User: What surface does this minibinder cover on its target, a histidine phosphatase family protein from Pseudoxanthomonas?

Target: MGAGLLDPALQRQRTGPARGRAGSRRRHRPGQAPPRIAPAEILMPAVRTVSRLARLGAAAGGLVLLAGCGTAPPLRTVPANATGATFLLVANADAVVGTDEDPPLSPAGEARAERLAQALADAPLVAIYTDEFRRTQQTAAPVAAQHPRAERLRYFSRGPAQDSARQWRSAYDRDTVLVVAQPDTLAPLADALCRCTVRPMRAGQVDRLLRIHLPAHAAAQVQDMRYGGPAP

Starting binder: QRYRLSDFDVDLDELSRYVLEFLRSRGMPEAVQDEYEEYFEFFRRYYPDPTSSEQHRIVASFLRDYGLDADDFLRYLARRARR

Predicted structure:
């Protein structure tokens, strides 16, 4: 019989984190106060899903040939959190050139946002982050429309990349998250997330996709890719 | 008539209050108002001396996510200024 049976603190325990996860509270607060929009999966995954099944078969066959030259494939222990969180980082698509401080996407940028949505159609997005500029929000909009369950969240472009990375590392431990940045904030955000150094953004590049996987007990894994086809 | 935020002499505390009044006038739930308050506090942190253009962008960004129009907010300010 603890005095805690009559303690209001026990009621807070019962009503509080029944949801279990760190960050199960409804506010996505610390670094930024985001509003909501929705989901998909990496690098033209519908095509890759079919190709992954074929490649899994071919990779299994290839692994058997390489390892099967005399032995079964080597066994490795899988870290406890091998699935870890995954962050997909892109820059905003093509924006209107001019003197507007917050230009919308150009027609080419709108088409590129559609290609991003196609590339991420099968991604299991739980959240989509955009900054305060229209161009990042418009880049995310077709992806969000295909992913109605993903939360649409905001961060501030002038926020230190380390603050955003710290927030996202604490909020996500096994999920997939899309972050739409600007060309000059993409690499700093990626660096902060991976605690490594990615190559600088090439001038004028609009189709870069960084996949950053954060296993709990291993170094970050970074894939530097392109999405979509040739520009129209 | 179109307005710009720079057409009004409002400080950041007044701006925050007027956006909350506007959200209430459009029937937005208290949860949306609470989210705006938190959003605006992070804006102040990262924009310690914001221009009118930066203030407008932040307000417009939030309103757009809830299907609200920043031009309507500015018209609301214009009506309020005439009182």
């Amino acid at each position: 019989m603890g005095a805690g049976l009559l303690d209001p603190a026990l009621q807070r325990q019962r009503t509080g984190p029944a949801r279990g996860r760190a960050g199960s509270r409804r506010r996505h607060r610390p670094g930024q106060a985001p509003p909501r929009i929705a989901p998909a999966e990496i690098l033209m995954p519908a095509v890759r899903t079919v190709s992954r099944l074929a490649r899994l078969g071919a990779a299994a066959g290839g692994l058997v040939l390489l390892a099967g030259c005399g032995t079964a494939p080597p066994l490795r222990t899988v870290p406890a959190n091998a699935t870890g969180a995954t962050f997909l980082l892109v820059a905003n698509a093509d924006a209107v050139v001019g003197t507007d401080e917050d230009p919308p996407l150009s027609p080419a940028g709108e088409a590129r946002a559609e290609r991003l949505a196609q590339a991420l159609a099968d991604a299991p997005l739980v959240a989509i982050y955009t900054d305060e500029f229209r161009r990042t929000q418009q880049t995310a909009a077709p992806v969000a429309a295909q992913h109605p369950r993903a939360e649409r969240l905001r961060y501030f472009s002038r926020g230190p990349a380390q603050d955003s990375a710290r927030q996202w590392r604490s909020a996500y431990d096994r999920d997939t998250v899309l972050v739409v940045a600007q060309p000059d904030t993409l690499a700093p955000l990626a660096d902060a997330l991976c605690r490594c150094t990615v190559r600088p953004m090439r001038a004028g590049q609009v189709d870069r996709l960084l996949r950053i996987h954060l296993p709990a007990h291993a170094a970050a894994q970074v894939q530097d890719m392109r999405y979509g086809g040739p520009a129209p | 008539q179109r307005y710009r935020l720079s057409d009004f002499d409002v400080d950041l505390d007044e701006l925050s209050r007027y956006v909350l009044e506007f959200l209430r006038s459009r029937g937005m739930p208290e949860a949306v108002q609470d989210e705006y308050e938190e959003y605006f506090e992070f804006f102040r942190r990262y924009y310690p001396d914001p221009t009118s253009s930066e203030q407008h962008r932040i307000v417009a960004s939030f309103l757009r996510d809830y299907g609200l129009d920043a031009d309507d907010f500015l018209r609301y300010l214009a009506r309020r200024a005439r009182r």

Advisor: It covers the target's F156 and an acidic patch of E101, D102 and E132, bordered by R134, Q137, R154 and R158, using its second and third helices. All structures and binding effects here are computed, not measured, and may be mistaken.

User: What do the binder replacements E54->L and R57->E do?

Advisor: This variant scores far below the starting design. In helix 3, E54 originally pairs with the target's R158, while R57 lies against D102, E132 and F133. The variant cannot be placed reliably, but losing a salt bridge and bringing an acid to an acidic patch could both hurt.

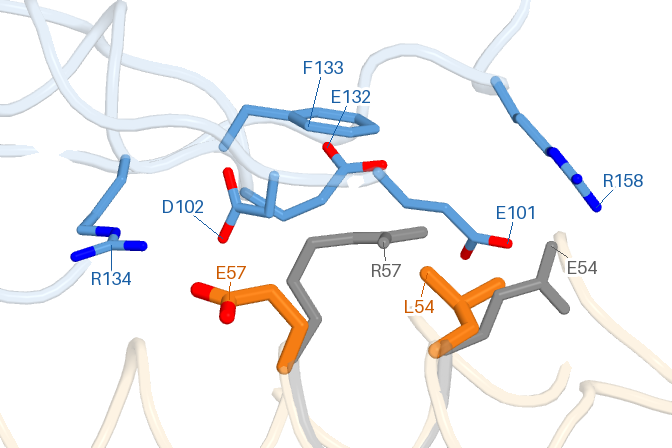
R57->E and E54->L on the earlier pose near E132 and R158, with old side chains gray, new ones orange and target residues blue. The close-ups each come from a single predicted structure, whose polar contacts are dashed; only those that persist from model to model count as bonds in the text.

User: And E54->D with D65->A?

Advisor: The pair is predicted to be neutral. The shorter D54 still reaches the target's R158. A65 gives up a salt bridge to R154, but the binder shifts and its S61 gains a backbone hydrogen bond with that residue, perhaps compensating.

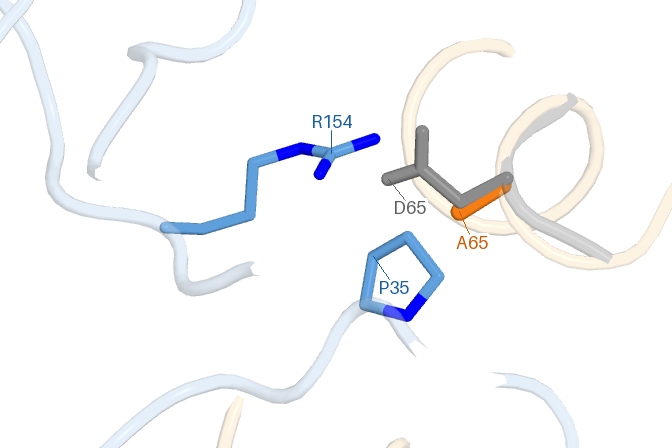
D65->A near the target's P35 and R154.

User: What about R57->Y and S61->M?

Advisor: That is a far poorer predicted binder, with no dependable pose. Position 57 loses its charge, and methionine cannot reproduce S61's hydrogen bonds to the target's Q137 and R154. It may also be too bulky there.

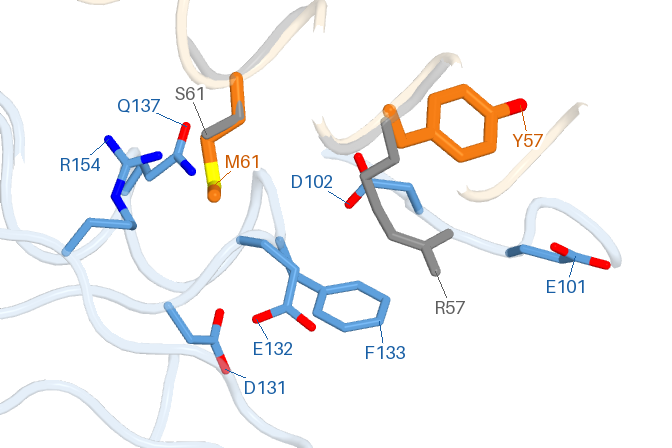
R57->Y and S61->M near the target's E132, Q137 and R154.

User: How do R45->L and R57->K fare?

Advisor: By the score, they are greatly inferior, and the pose is uncertain. R45 in helix 2 has no lasting target contact to lose. Lysine keeps the charge at 57 but lacks arginine's flat end, which may matter against the target's F133, though either replacement could be responsible.

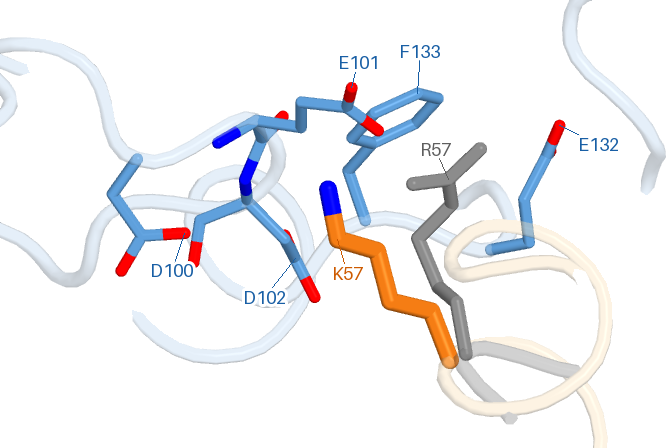
R57->K near the target's D102, E132 and F133.

User: What follows from D34->N and E38->Q?

Advisor: The variant scores level with the start, still the running best. In helix 2, D34 grazes the target's R27 and E38 forms a salt bridge with R29. Neither amide keeps a steady contact, suggesting these interactions are dispensable.

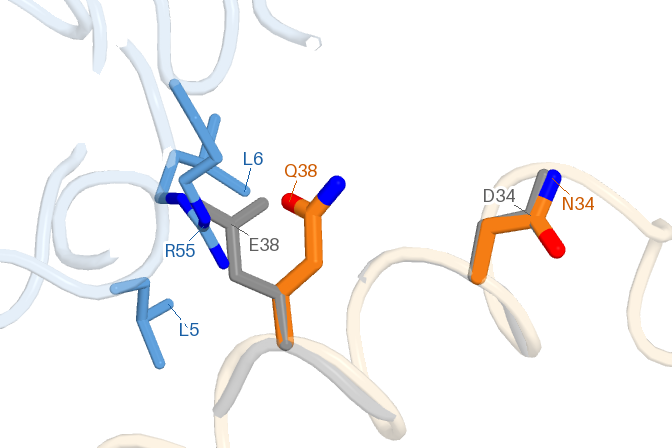
E38->Q and D34->N with the target's L5, L6 and R55.

User: And E38->R with F42->Q?

Advisor: This scores above the start and becomes the running best. The binder sits differently: R38 rests against the target's I42 instead of R29, and Q42 keeps the contact with F156 while leaving R29, Q32 and A33. The new placement may suit helix 2, but neither replacement can be credited separately.

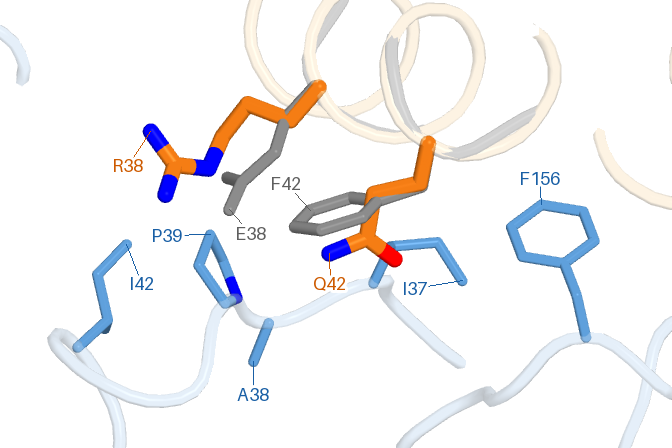
F42->Q and E38->R near the target's I42 and F156.

User: On that background, what about M28->I and Y66->L?

Advisor: They are predicted to be deleterious. Loop position 28 has no steady target contact either way. In helix 3, the smaller L66 loses the tyrosine's contact with the target's P34, which may contribute, and the pose changes.

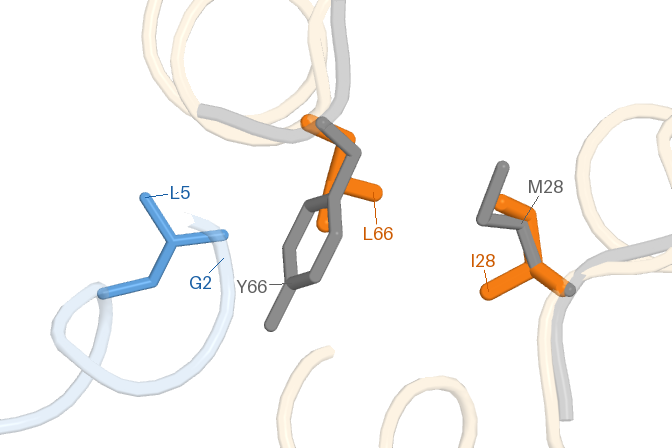
Y66->L and M28->I with the target's G2 and L5.

User: What do D7->F and Y18->F do?

Advisor: They give a poorer predicted binder than the running best. Neither loop position 7 nor helix 1 position 18 engages the target before or after, so contacts leave the decline unexplained.

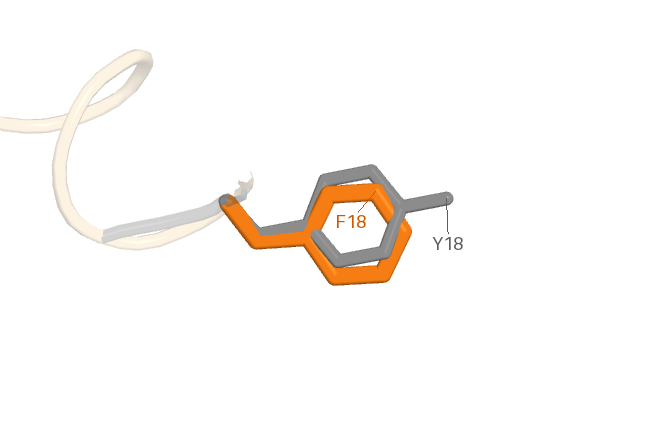
Y18->F, with no target residue close enough to draw.

User: And Y18->I with R64->F?

Advisor: The score is essentially unchanged. Position 18 stays off the interface. R64 in helix 3 pairs with the target's D102 but also lies near the positive R134. In a new pose, F64 rests on Q137, so losing an attraction may be offset by relieving a repulsion.

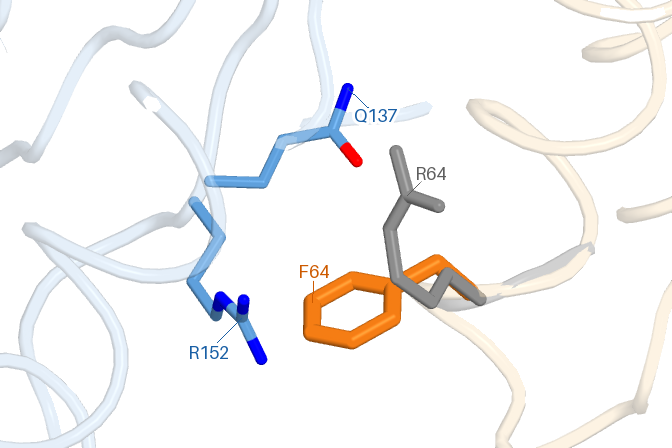
R64->F near the target's Q137 and R152.

User: What about E21->Q and R57->Y?

Advisor: Together they are predicted to be neutral. Position 21 makes no steady contact, while Y57 retains the target's D102 and F133 and adds E101. A flat ring can apparently substitute for arginine here, so the earlier decline with tyrosine may reflect S61->M or the different background.

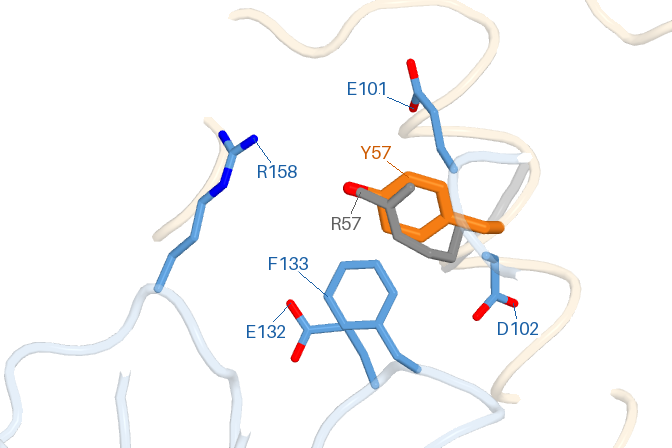
R57->Y near the target's E101, D102 and F133.

User: How do M28->D and E35->D compare?

Advisor: They score below the running best. In helix 2, E35 lies against the target's R36, a contact the shorter aspartate loses. D28 stays clear of the target, although its charge could disturb the binder's loop.

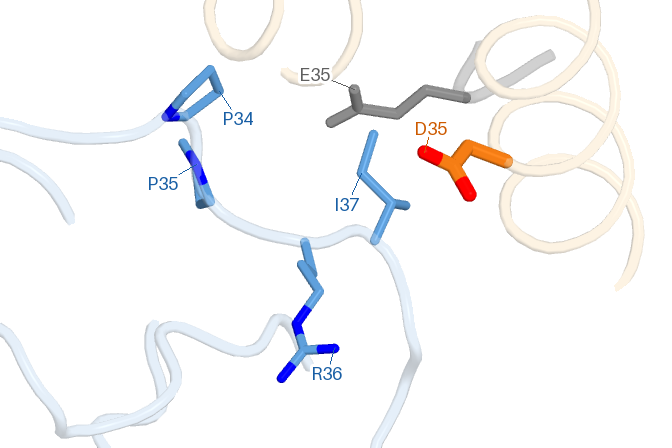
E35->D near the target's P35 and R36.

User: And M28->I with S61->A?

Advisor: This variant is far superior by the score and becomes the running best. S61 hydrogen-bonds to the target's Q137, R154 and E132 backbone. A61 instead nestles against E132, with a backbone hydrogen bond to Q137, and as the binder shifts, its Y46 gains a hydrogen bond to D163. Small, helix-favoring alanine may seat better, though I28, still away from the target, could contribute.

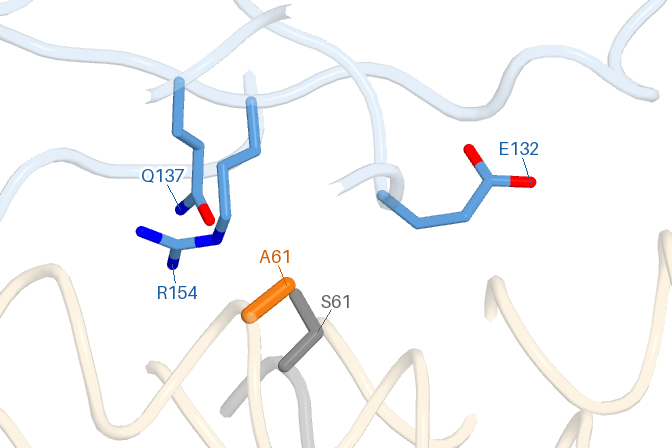
S61->A beside the target's E132, Q137 and R154.

User: From there, what do Y36->F and R64->Y do?

Advisor: They are predicted to be strongly deleterious. Position 36 has no steady contact. Y64 touches the target's Q137 but loses arginine's hydrogen bond to it and its contact with R134. The shifted binder also loses its E35 salt bridge to R154 and the hydrogen bonds from S53 to E101 and A61 to Q137, suggesting widespread loosening.

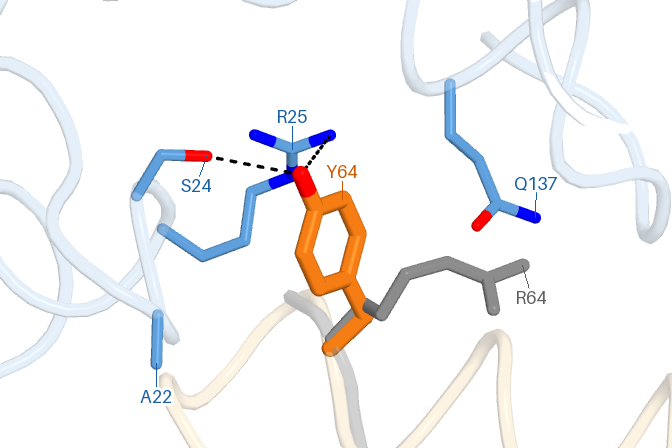
R64->Y near the target's R25 and Q137.

User: What about Y66->L and R83->I?

Advisor: The variant scores about the same as the running best, in a different pose. Y66 now only brushes the target's P35, and neither L66 nor either terminal residue holds a contact, so there seems little to lose.

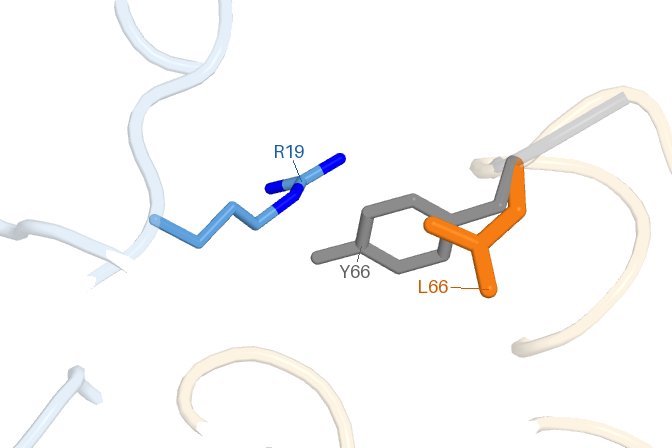
Y66->L with the target's R19.

User: And A31->R with Y66->L?

Advisor: That makes a poorer predicted binder. In helix 2, R31 gains a salt bridge to the target's E151 and a hydrogen bond to Y172, where alanine has no contact. L66 merely grazes R152. These contacts belong to a different pose, which may fit less well overall.

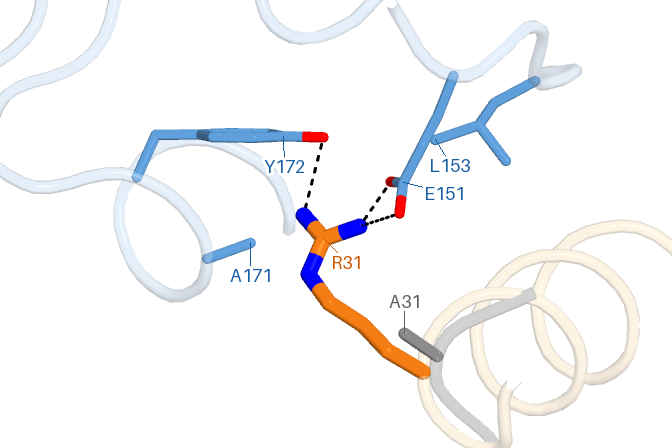
A31->R near the target's E151 and Y172.

User: What if A31->R accompanies R64->Y?

Advisor: The pair scores far below the running best. The pose changes, R31 finds no steady partner, and Y64 only skims the target's Q137 and A141. Losing R64's hydrogen bond to Q137 may again contribute.

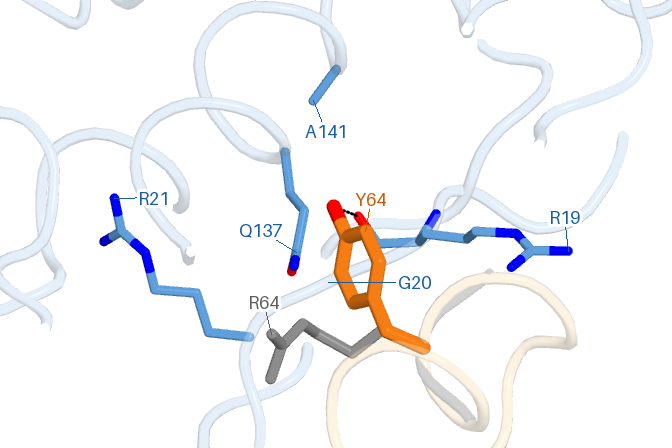
R64->Y near the target's Q137 and A141.

User: How about R57->H and D65->Q?

Advisor: This is a much poorer predicted binder. H57 stays against the target's D102, E132 and F133 and adds hydrogen bonds, but the salt bridge to E101 disappears. Q65 trades the R154 salt bridge and Q137 hydrogen bond for hydrogen bonds to R154 and R152's backbone. The binder's A61 also releases Q137. Neutral contacts may not replace both charge pairs.

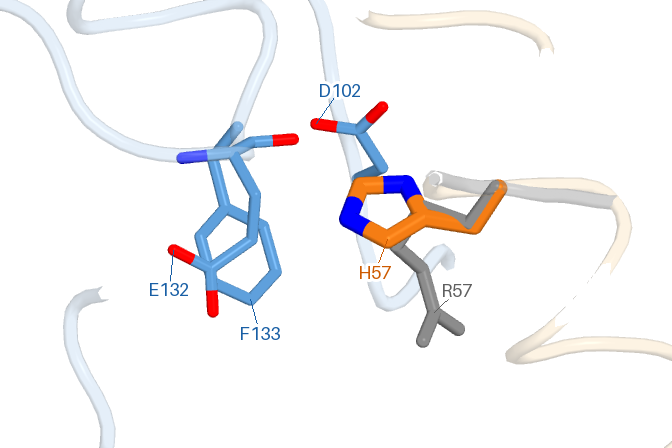
R57->H beside the target's D102, E132 and F133.

User: And R64->Y with Y66->L?

Advisor: The variant is inferior by the score. In a changed pose, Y64 leans on the target's Q137 without hydrogen bonding, and L66 has no steady contact. Every Y64 variant declines, which casts suspicion on tyrosine, though phenylalanine is tolerated on the earlier background.

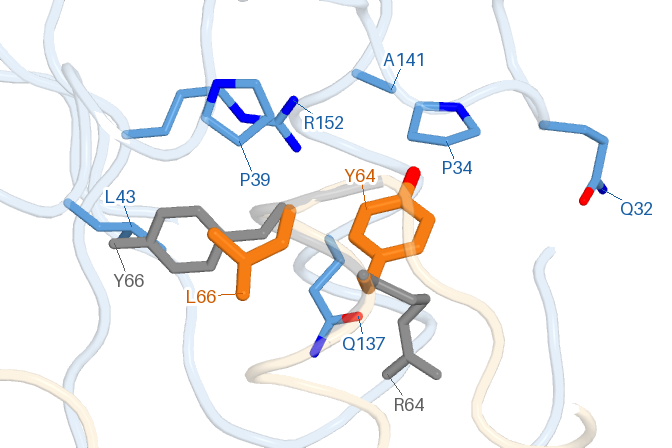
R64->Y and Y66->L with the target's P34, Q137 and R152.

User: Which design is best overall?

Advisor: The one carrying M28->I, E38->R, F42->Q and S61->A. It scores far above the start, with a confidently predicted interface.

Final binder: QRYRLSDFDVDLDELSRYVLEFLRSRGIPEAVQDEYERYFEQFRRYYPDPTSSEQHRIVAAFLRDYGLDADDFLRYLARRARR

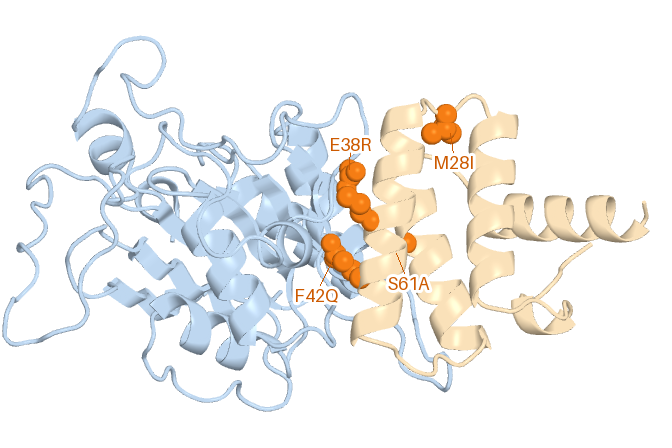
The final complex, with the target pale blue, the binder pale orange and changed side chains as orange spheres.

User: What does this target want from a binder?

Advisor: The predictions favor surrounding the target's F156 with the binder's Y39, Q42, F43, Y46 and I58, while Y46 and Y47 hydrogen-bond to D163 and E132. Of these binder positions, only 42 is varied. Acids at binder positions 35, 54 and 65 meet the target's R154 and R158, though alanine at 65 is tolerated early on. The acidic patch suits S53 and R57, with tyrosine a possible alternative at 57. Position 61 favors a small side chain, and 64 an arginine reaching Q137.

The predictions argue against glutamate, lysine or histidine at 57, methionine at 61, tyrosine at 64 and aspartate at 35, although each appears only alongside another replacement.